Q: What is the target, and where does the binder sit?

A: It is a Kazal-like domain-containing protein from Sophophora fruit flies. The starting binder, an 88-residue helical miniprotein, lies against a site made of loops and strands.

Q: Here are the sequences.

Target: MHMLLNVLLVSLVLGQVSARCPERCPDTEEVVWARSPFCNAYRNKCYFDKAKCQNPELTITSKFECQKYCATSCGAVYQPTGGIYNGVLKKFSNECEKLAHSCITGETFVDI

Starting binder: DELLVQAIQKALVLIAQDIQIIRQRKRQREGGESEEERERDREEIRILMFALKIAKIQINYLKKKGNKEAKKLLEINEFSEEKLKKLQ

The two are predicted to dock like this:
Amino acid sequence: MHMLLNVLLVSLVLGQVSARCPERCPDTEEVVWARSPFCNAYRNKCYFDKAKCQNPELTITSKFECQKYCATSCGAVYQPTGGIYNGVLKKFSNECEKLAHSCITGETFVDI
Amino acid sequence: DELLVQAIQKALVLIAQDIQIIRQRKRQREGGESEEERERDREEIRILMFALKIAKIQINYLKKKGNKEAKKLLEINEFSEEKLKKLQ
Repeated sequence: MHMLLNVLLVSLVLGQVSARCPERCPDTEEVVWARSPFCNAYRNKCYFDKAKCQNPELTITSKFECQKYCATSCGAVYQPTGGIYNGVLKKFSNECEKLAHSCITGETFVDI
Repeated sequence: DELLVQAIQKALVLIAQDIQIIRQRKRQREGGESEEERERDREEIRILMFALKIAKIQINYLKKKGNKEAKKLLEINEFSEEKLKKLQ
């Protein structure tokens, strides 16, 4: 009886931790390079973990290997987005252009 | 004044993250929102709009003192306000 209850309690705790995706991340820049299949630069491990929750195929790589797969062309879709980098707002015509810029430069943004 | 600039920068980043969280929740609930969920989002939006107004007062104080960072902070504040209004 007690052994089964303890197993259930441990399983519930572990399941809850495993199921949670971070909603808030620190704003420190400790870039993580990852692709699936296109390369993206993530501001830190927390941002990578958040993205991996949405795309389980996302795999950490080196900067050099990842940058071979930066997006080189974005559609002419106007859905403006922004990012904060070093206290400065930078605007992009769409998310693809923001991600491509980050991939090429290694500059990672806090989404806005 | 440097400490104030840093505090406003941090506050604006936290507000931006909260705006993204609300936006993502609304997207995930597309077509299935309860009235309780909508009212929670509206109240959180009101709180964030108020926080942006307070930050703007502080940014304008820095602007009056000739602080060079005030313009950058105002641009972030105004962009965040626009995004939040679209969620209302």

How should I read the trials?

A: Every structure and binding effect here is computed, not measured. Each trial makes substitutions in the parent, the best binder so far, and is compared with it.

Q: What does K10D do?

A: Binder K10, in helix 1, forms a salt bridge with target D27. The variant is a poorer predicted binder, with no reliable pose. Facing one carboxylate with another probably brings repulsion.

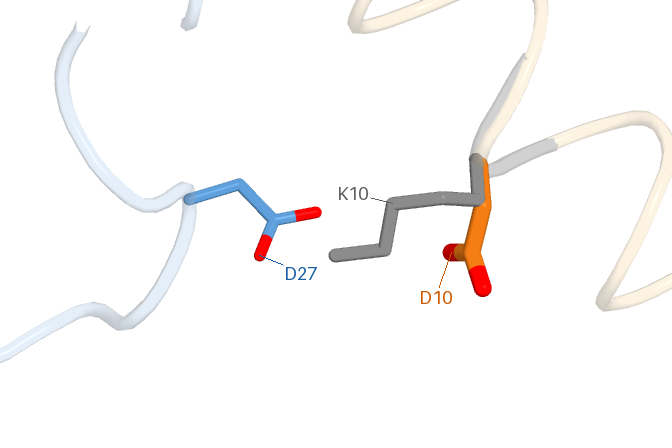
K10D beside target D27, overlaid on the parent's pose, with the old side chain gray, the new one orange and target residues blue. These views use one predicted model apiece and draw its polar contacts as dashes; a bond that most other predictions lack is treated as absent in the text.

Q: And A16Y with F79Y?

A: Binder A16 touches target I112, while F79, in helix 3, rests against target G82, L89, K91 and I112. The pair underperforms in silico and cannot be placed confidently. Crowding near I112 is possible, but neither substitution is isolated.

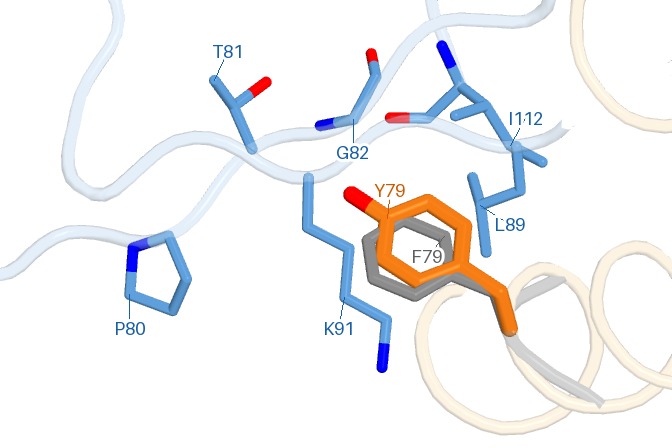
F79Y near target L89, K91 and I112, overlaid on the parent's pose.

Q: What about I76F with F79M?

A: Binder I76 lies against target I84 and L89, beside F79's patch. Together these are predicted to be damaging, leaving the pose uncertain. Both side chains stay hydrophobic, so shape may matter here.

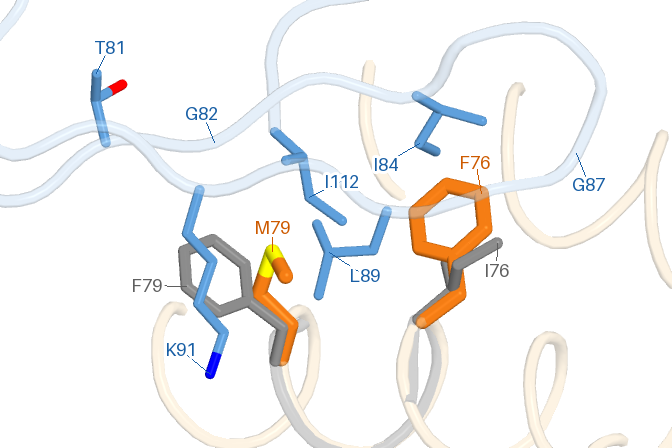
I76F and F79M near target I84, L89 and I112, overlaid on the parent's pose.

Q: How does V13Y fare?

A: Binder V13 touches target V110. The variant is a better predicted binder and becomes the parent. The pose shifts, and tyrosine hydrogen-bonds to target Y47 and the backbone of C25 and P26, while contacting P26, D27 and V110. Its reach and hydroxyl probably help in this pose.

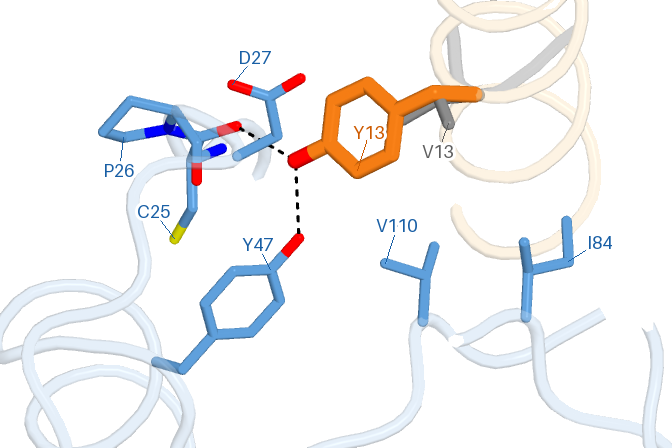
V13Y with target C25, P26, D27, Y47 and V110.

Q: And L14E?

A: Binder L14 has no lasting target contact. The substitution is predicted to be advantageous and is kept. Glutamate forms a salt bridge and a backbone hydrogen bond with target R24. That pairing apparently outweighs the lost salt bridges from binder K10 to target D27 and binder R25 to target E23.

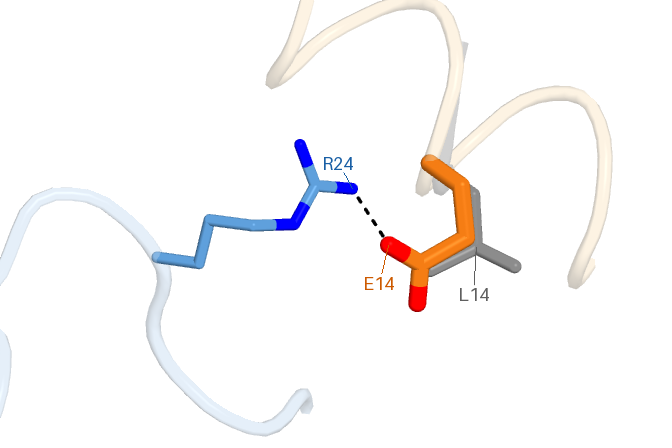
L14E with target R24.

Q: What happens with F79K?

A: Binder F79 now covers target T81, G82, L89, K91 and I112. Lysine makes a far poorer predicted binder, without a dependable pose. It likely gives up broad ring packing while bringing positive charge near target K91.

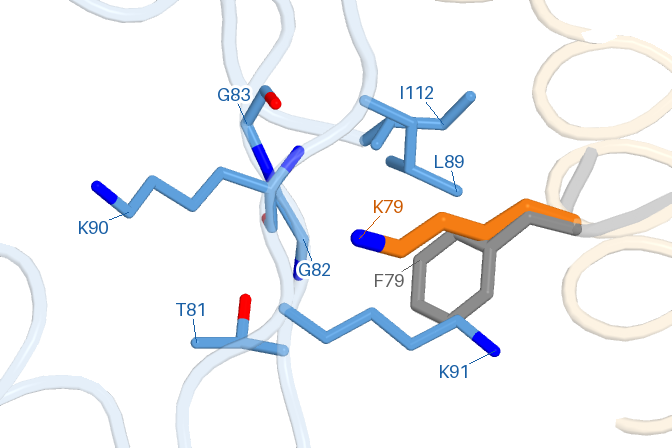
F79K near target L89, K91 and I112, overlaid on the parent's pose.

Q: How about D18Q, Q20L and K83R?

A: Binder D18 pairs with target R24, and Q20 touches target D111. Binder K83 meets target I112 and hydrogen-bonds to the backbone of P80. The trio badly underperforms in silico, and no clear pose emerges. Losing the charge opposite R24 may contribute, though the effects cannot be separated.

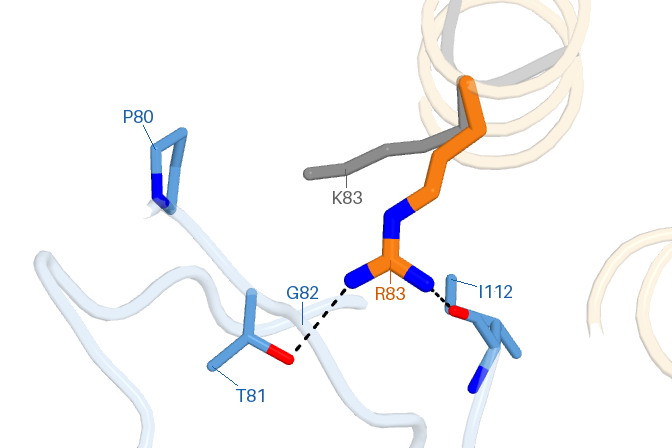
K83R near target P80, T81, G82 and I112.

Q: And Y13V, I21H and K72Y?

A: Binder Y13 holds its hydrogen bonds to target C25, P26 and Y47. Binder I21 rests on target E23 and R24, and K72 grazes target G87 and V88. This set is predicted to be severely damaging, with no trustworthy placement. The trial alone cannot say which substitution is responsible.

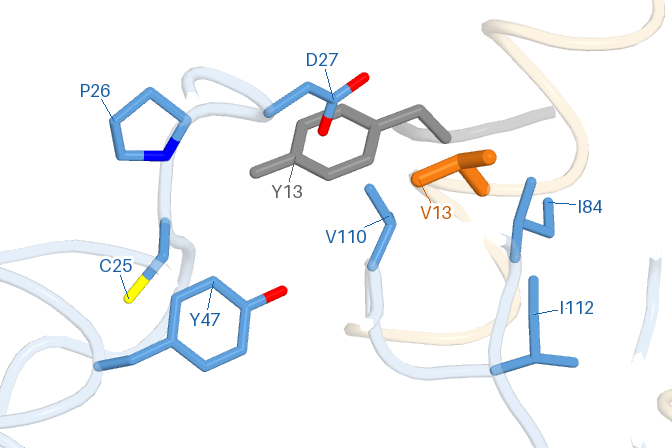
Y13V near target C25, P26, Y47 and V110.

Q: What do Q28E and S80H do?

A: Binder Q28 makes no consistent target contact, and S80 brushes target I112. The result is a much poorer predicted binder with an unresolved pose. Histidine might crowd I112, but such sparse contacts explain little.

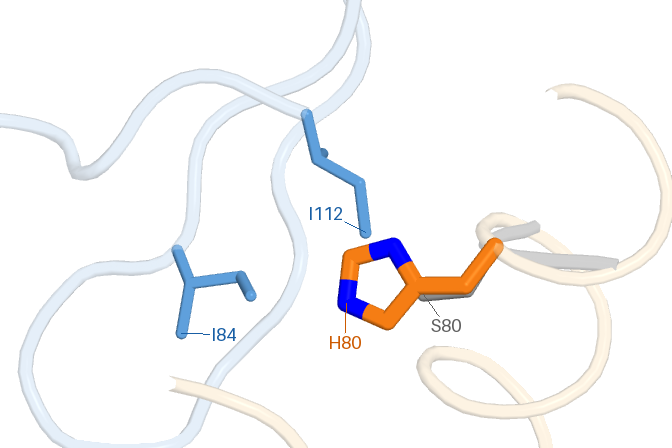
S80H near target I84 and I112, overlaid on the parent's pose.

Q: What about K72Y alone?

A: Binder K72 only skims target G87 and V88. In silico, tyrosine underperforms by a wide margin and leaves no convincing pose. A rigid ring may fit poorly at this edge. This substitution could by itself account for the earlier result with Y13V and I21H.

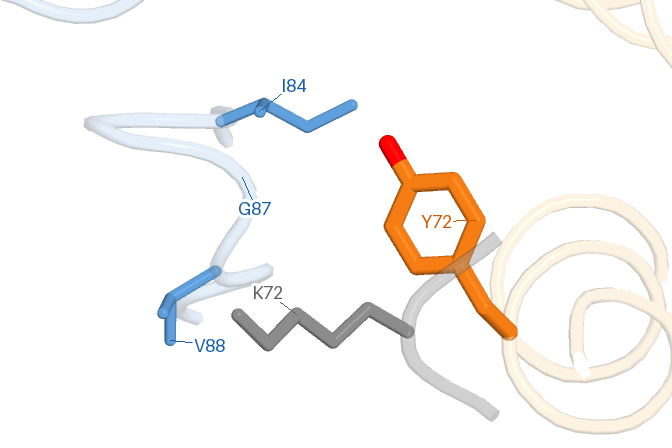
K72Y near target I84, G87 and V88.

Q: And I76H?

A: Binder I76 leans on target I84. Histidine is predicted to be very damaging, and the binder has no settled position. A polar ring is probably a poor partner for this hydrophobic surface.

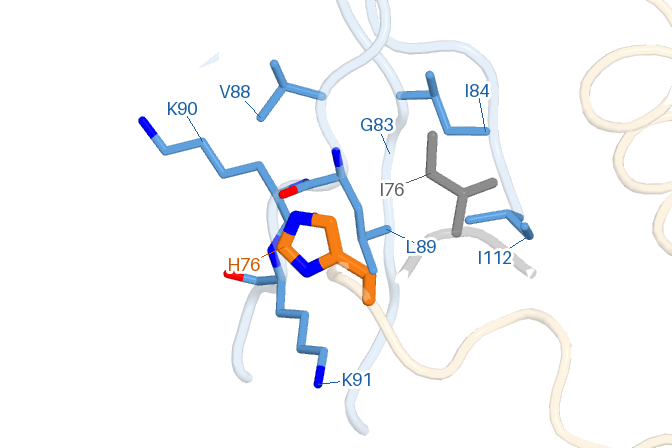
I76H near target I84, V88 and L89, overlaid on the parent's pose.

Q: How do I76L and K83E fare?

A: Binder I76 contacts target I84, and K83 contacts target P80 and I112. The variant is a poorer predicted binder. Leucine reaches target I84 and L89, but glutamate loses the hydrogen bond to P80 and hardly meets I112. That points tentatively to K83E, though it is not isolated.

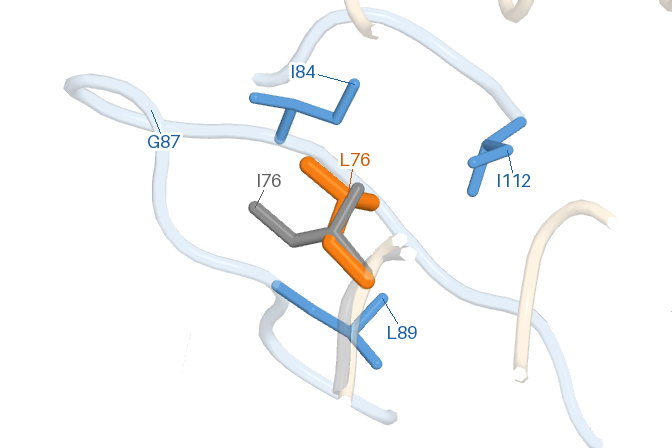
I76L with target I84, G87 and L89.

Q: What does F79W do?

A: Binder F79 sits on target T81, G82, L89, K91 and I112. Tryptophan outperforms it in silico and is carried forward. It keeps those contacts and hydrogen-bonds to the backbone of target I112, although binder E14 loses its backbone bond to target R24 and binder K83 its packing against I112. The indole likely suits the patch by combining a broad face with an NH donor.

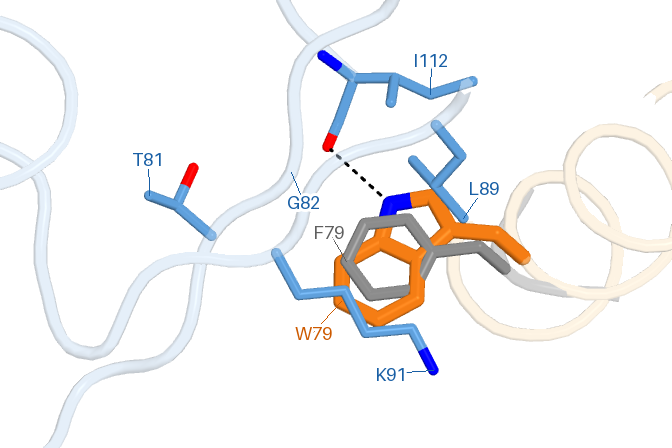
F79W with target T81, G82, L89, K91 and I112.

Q: And Y13R, I76W and K83V?

A: Binder Y13 hydrogen-bonds to target C25, P26 and Y47, I76 touches target I84 and G87, and K83 lightly meets target P80 and I112. The combination is predicted to be advantageous and becomes the parent. Arginine trades tyrosine's bonds for a salt bridge with target D27, tryptophan keeps isoleucine's partners, and valine grazes I112. Binder I21 leaves target R24 and, with binder I22, gains target L14. No single substitution can take the credit.

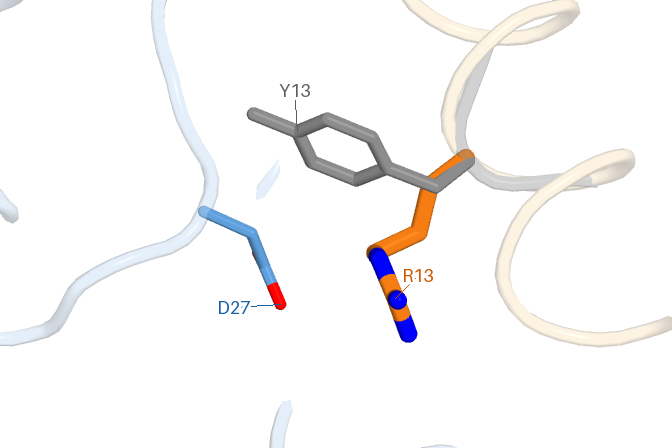
Y13R with target D27, the old binder overlaid on the new pose.

Q: What about the reversion V83K?

A: Binder V83 makes only glancing contact with target I112. Restoring lysine gives a far poorer predicted binder with no reliable pose. Valine therefore matters in this parent, although earlier parents accommodate lysine. The contacts do not explain why.

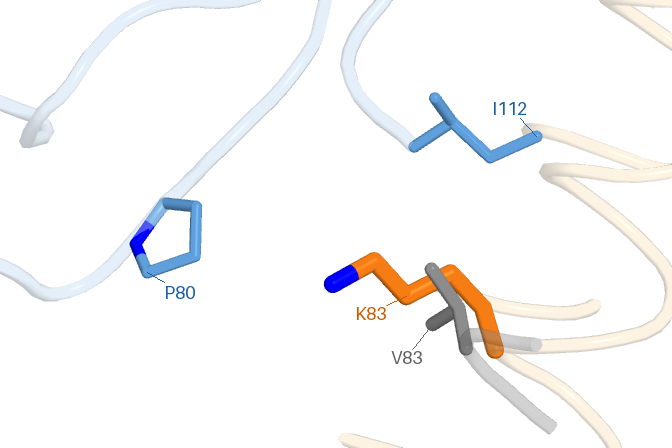
V83K near target P80 and I112.

Q: And K72Q?

A: Binder K72 just reaches target V88. Glutamine is predicted to be tolerated, with about the same result, so the parent stays. It brushes target G87 and V88, while binder I54 and Q58 lose target V7 and L4, respectively. Given tyrosine's result, flexibility may matter more here than charge.

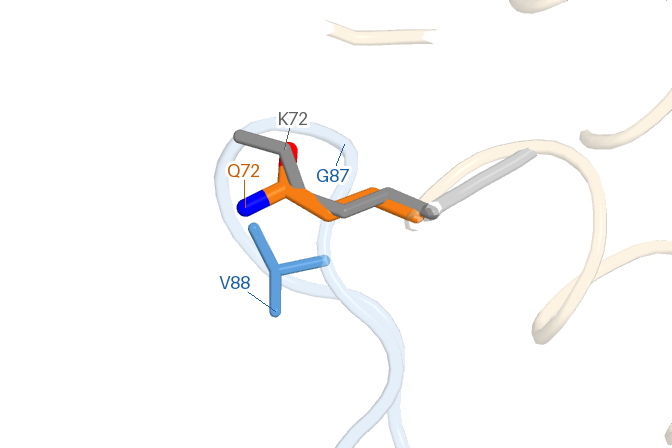
K72Q with target G87 and V88.

Q: What happens with R13V and W76I?

A: Binder R13 pairs with target D27, and W76 lies on target I84 and G87. These reversions outperform the parent in silico and are both kept. Valine touches target D27 and V110, and isoleucine adds target L89. Binder E14 regains its backbone bond to target R24, and binder D18 hydrogen-bonds to the backbone of target L12 and V13. Smaller side chains may let this version seat better, so the best choice at binder position 13 seems to depend on context.

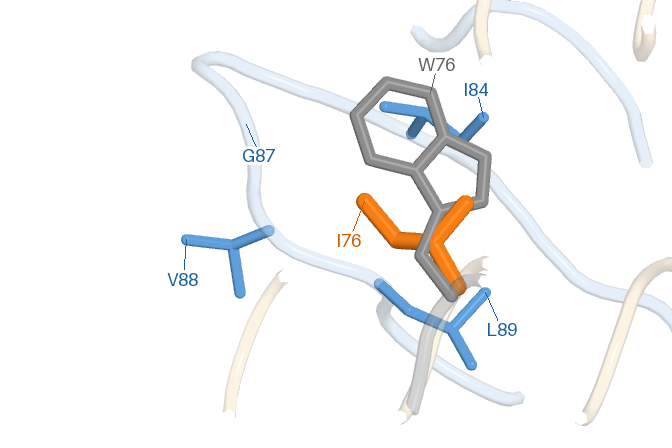
W76I with target I84, G87 and L89.

Q: How about A11L, Q58N and S80A?

A: Binder A11 has no regular target partner, Q58 in helix 2 skims target L5, and S80 skims target I112. The set is predicted to be strongly damaging. Leucine meets target V7 and V10, asparagine meets target M3 and V7, and alanine still grazes I112. The pose shifts, costing binder E14 and Q17 contacts with target R24, and binder D18 its bond to target L12. The added N-terminal packing seems a poor exchange.

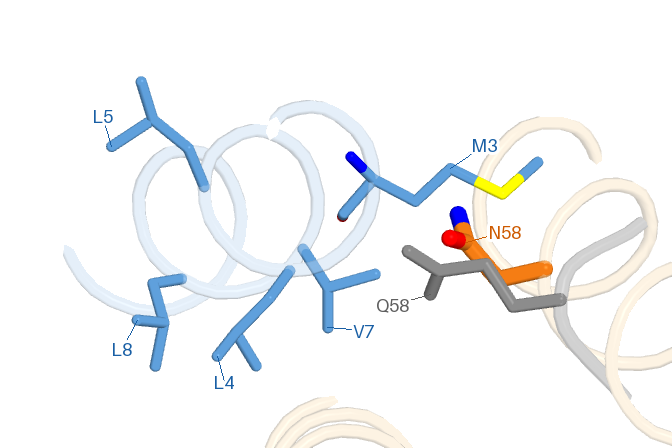
Q58N near target M3, L5 and V7.

Q: And L4M?

A: Binder L4 has no persistent target contact. Methionine performs about equally in silico and is not kept. It only brushes target L4, probably too lightly to matter.

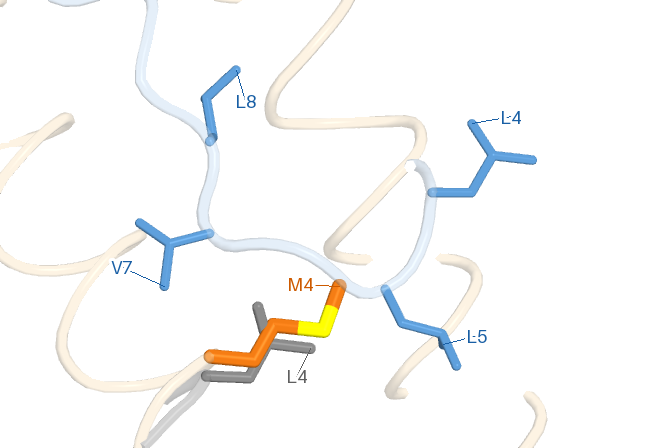
L4M near target L4, L5, V7 and L8.

Q: Which design is best overall?

A: The parent produced by R13V and W76I. It differs from the start by L14E, F79W and K83V, and is a far better predicted binder, with a confidently modelled interface.

Final binder: DELLVQAIQKALVEIAQDIQIIRQRKRQREGGESEEERERDREEIRILMFALKIAKIQINYLKKKGNKEAKKLLEINEWSEEVLKKLQ

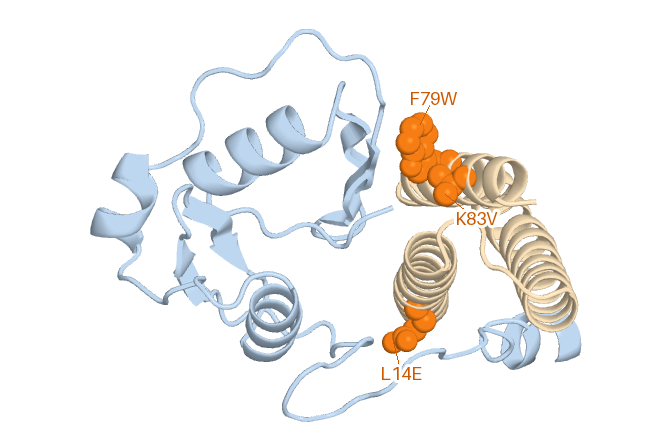
The final complex, with the target pale blue, the binder pale orange and side chains that differ from the start as orange spheres.

Q: What does this target want from a binder?

A: The predictions favor acidic side chains at binder positions 14 and 18, facing target R24. They favor tryptophan at binder 79, covering target L89, K91 and I112 and bonding to the I112 backbone. Binder 76 suits a hydrophobic residue such as isoleucine against target I84, and valine suits binder 13 and 83 in this setting. Binder I21, I22, I47 and L48 add nonpolar packing around target L12 and L14, though their individual worth is untested.

The predictions disfavor aspartate at binder 10, tyrosine at 72, histidine at 76, lysine at 79 and, in the later background, lysine at 83. They also discourage extra packing on the target's N-terminus when it costs contacts with R24.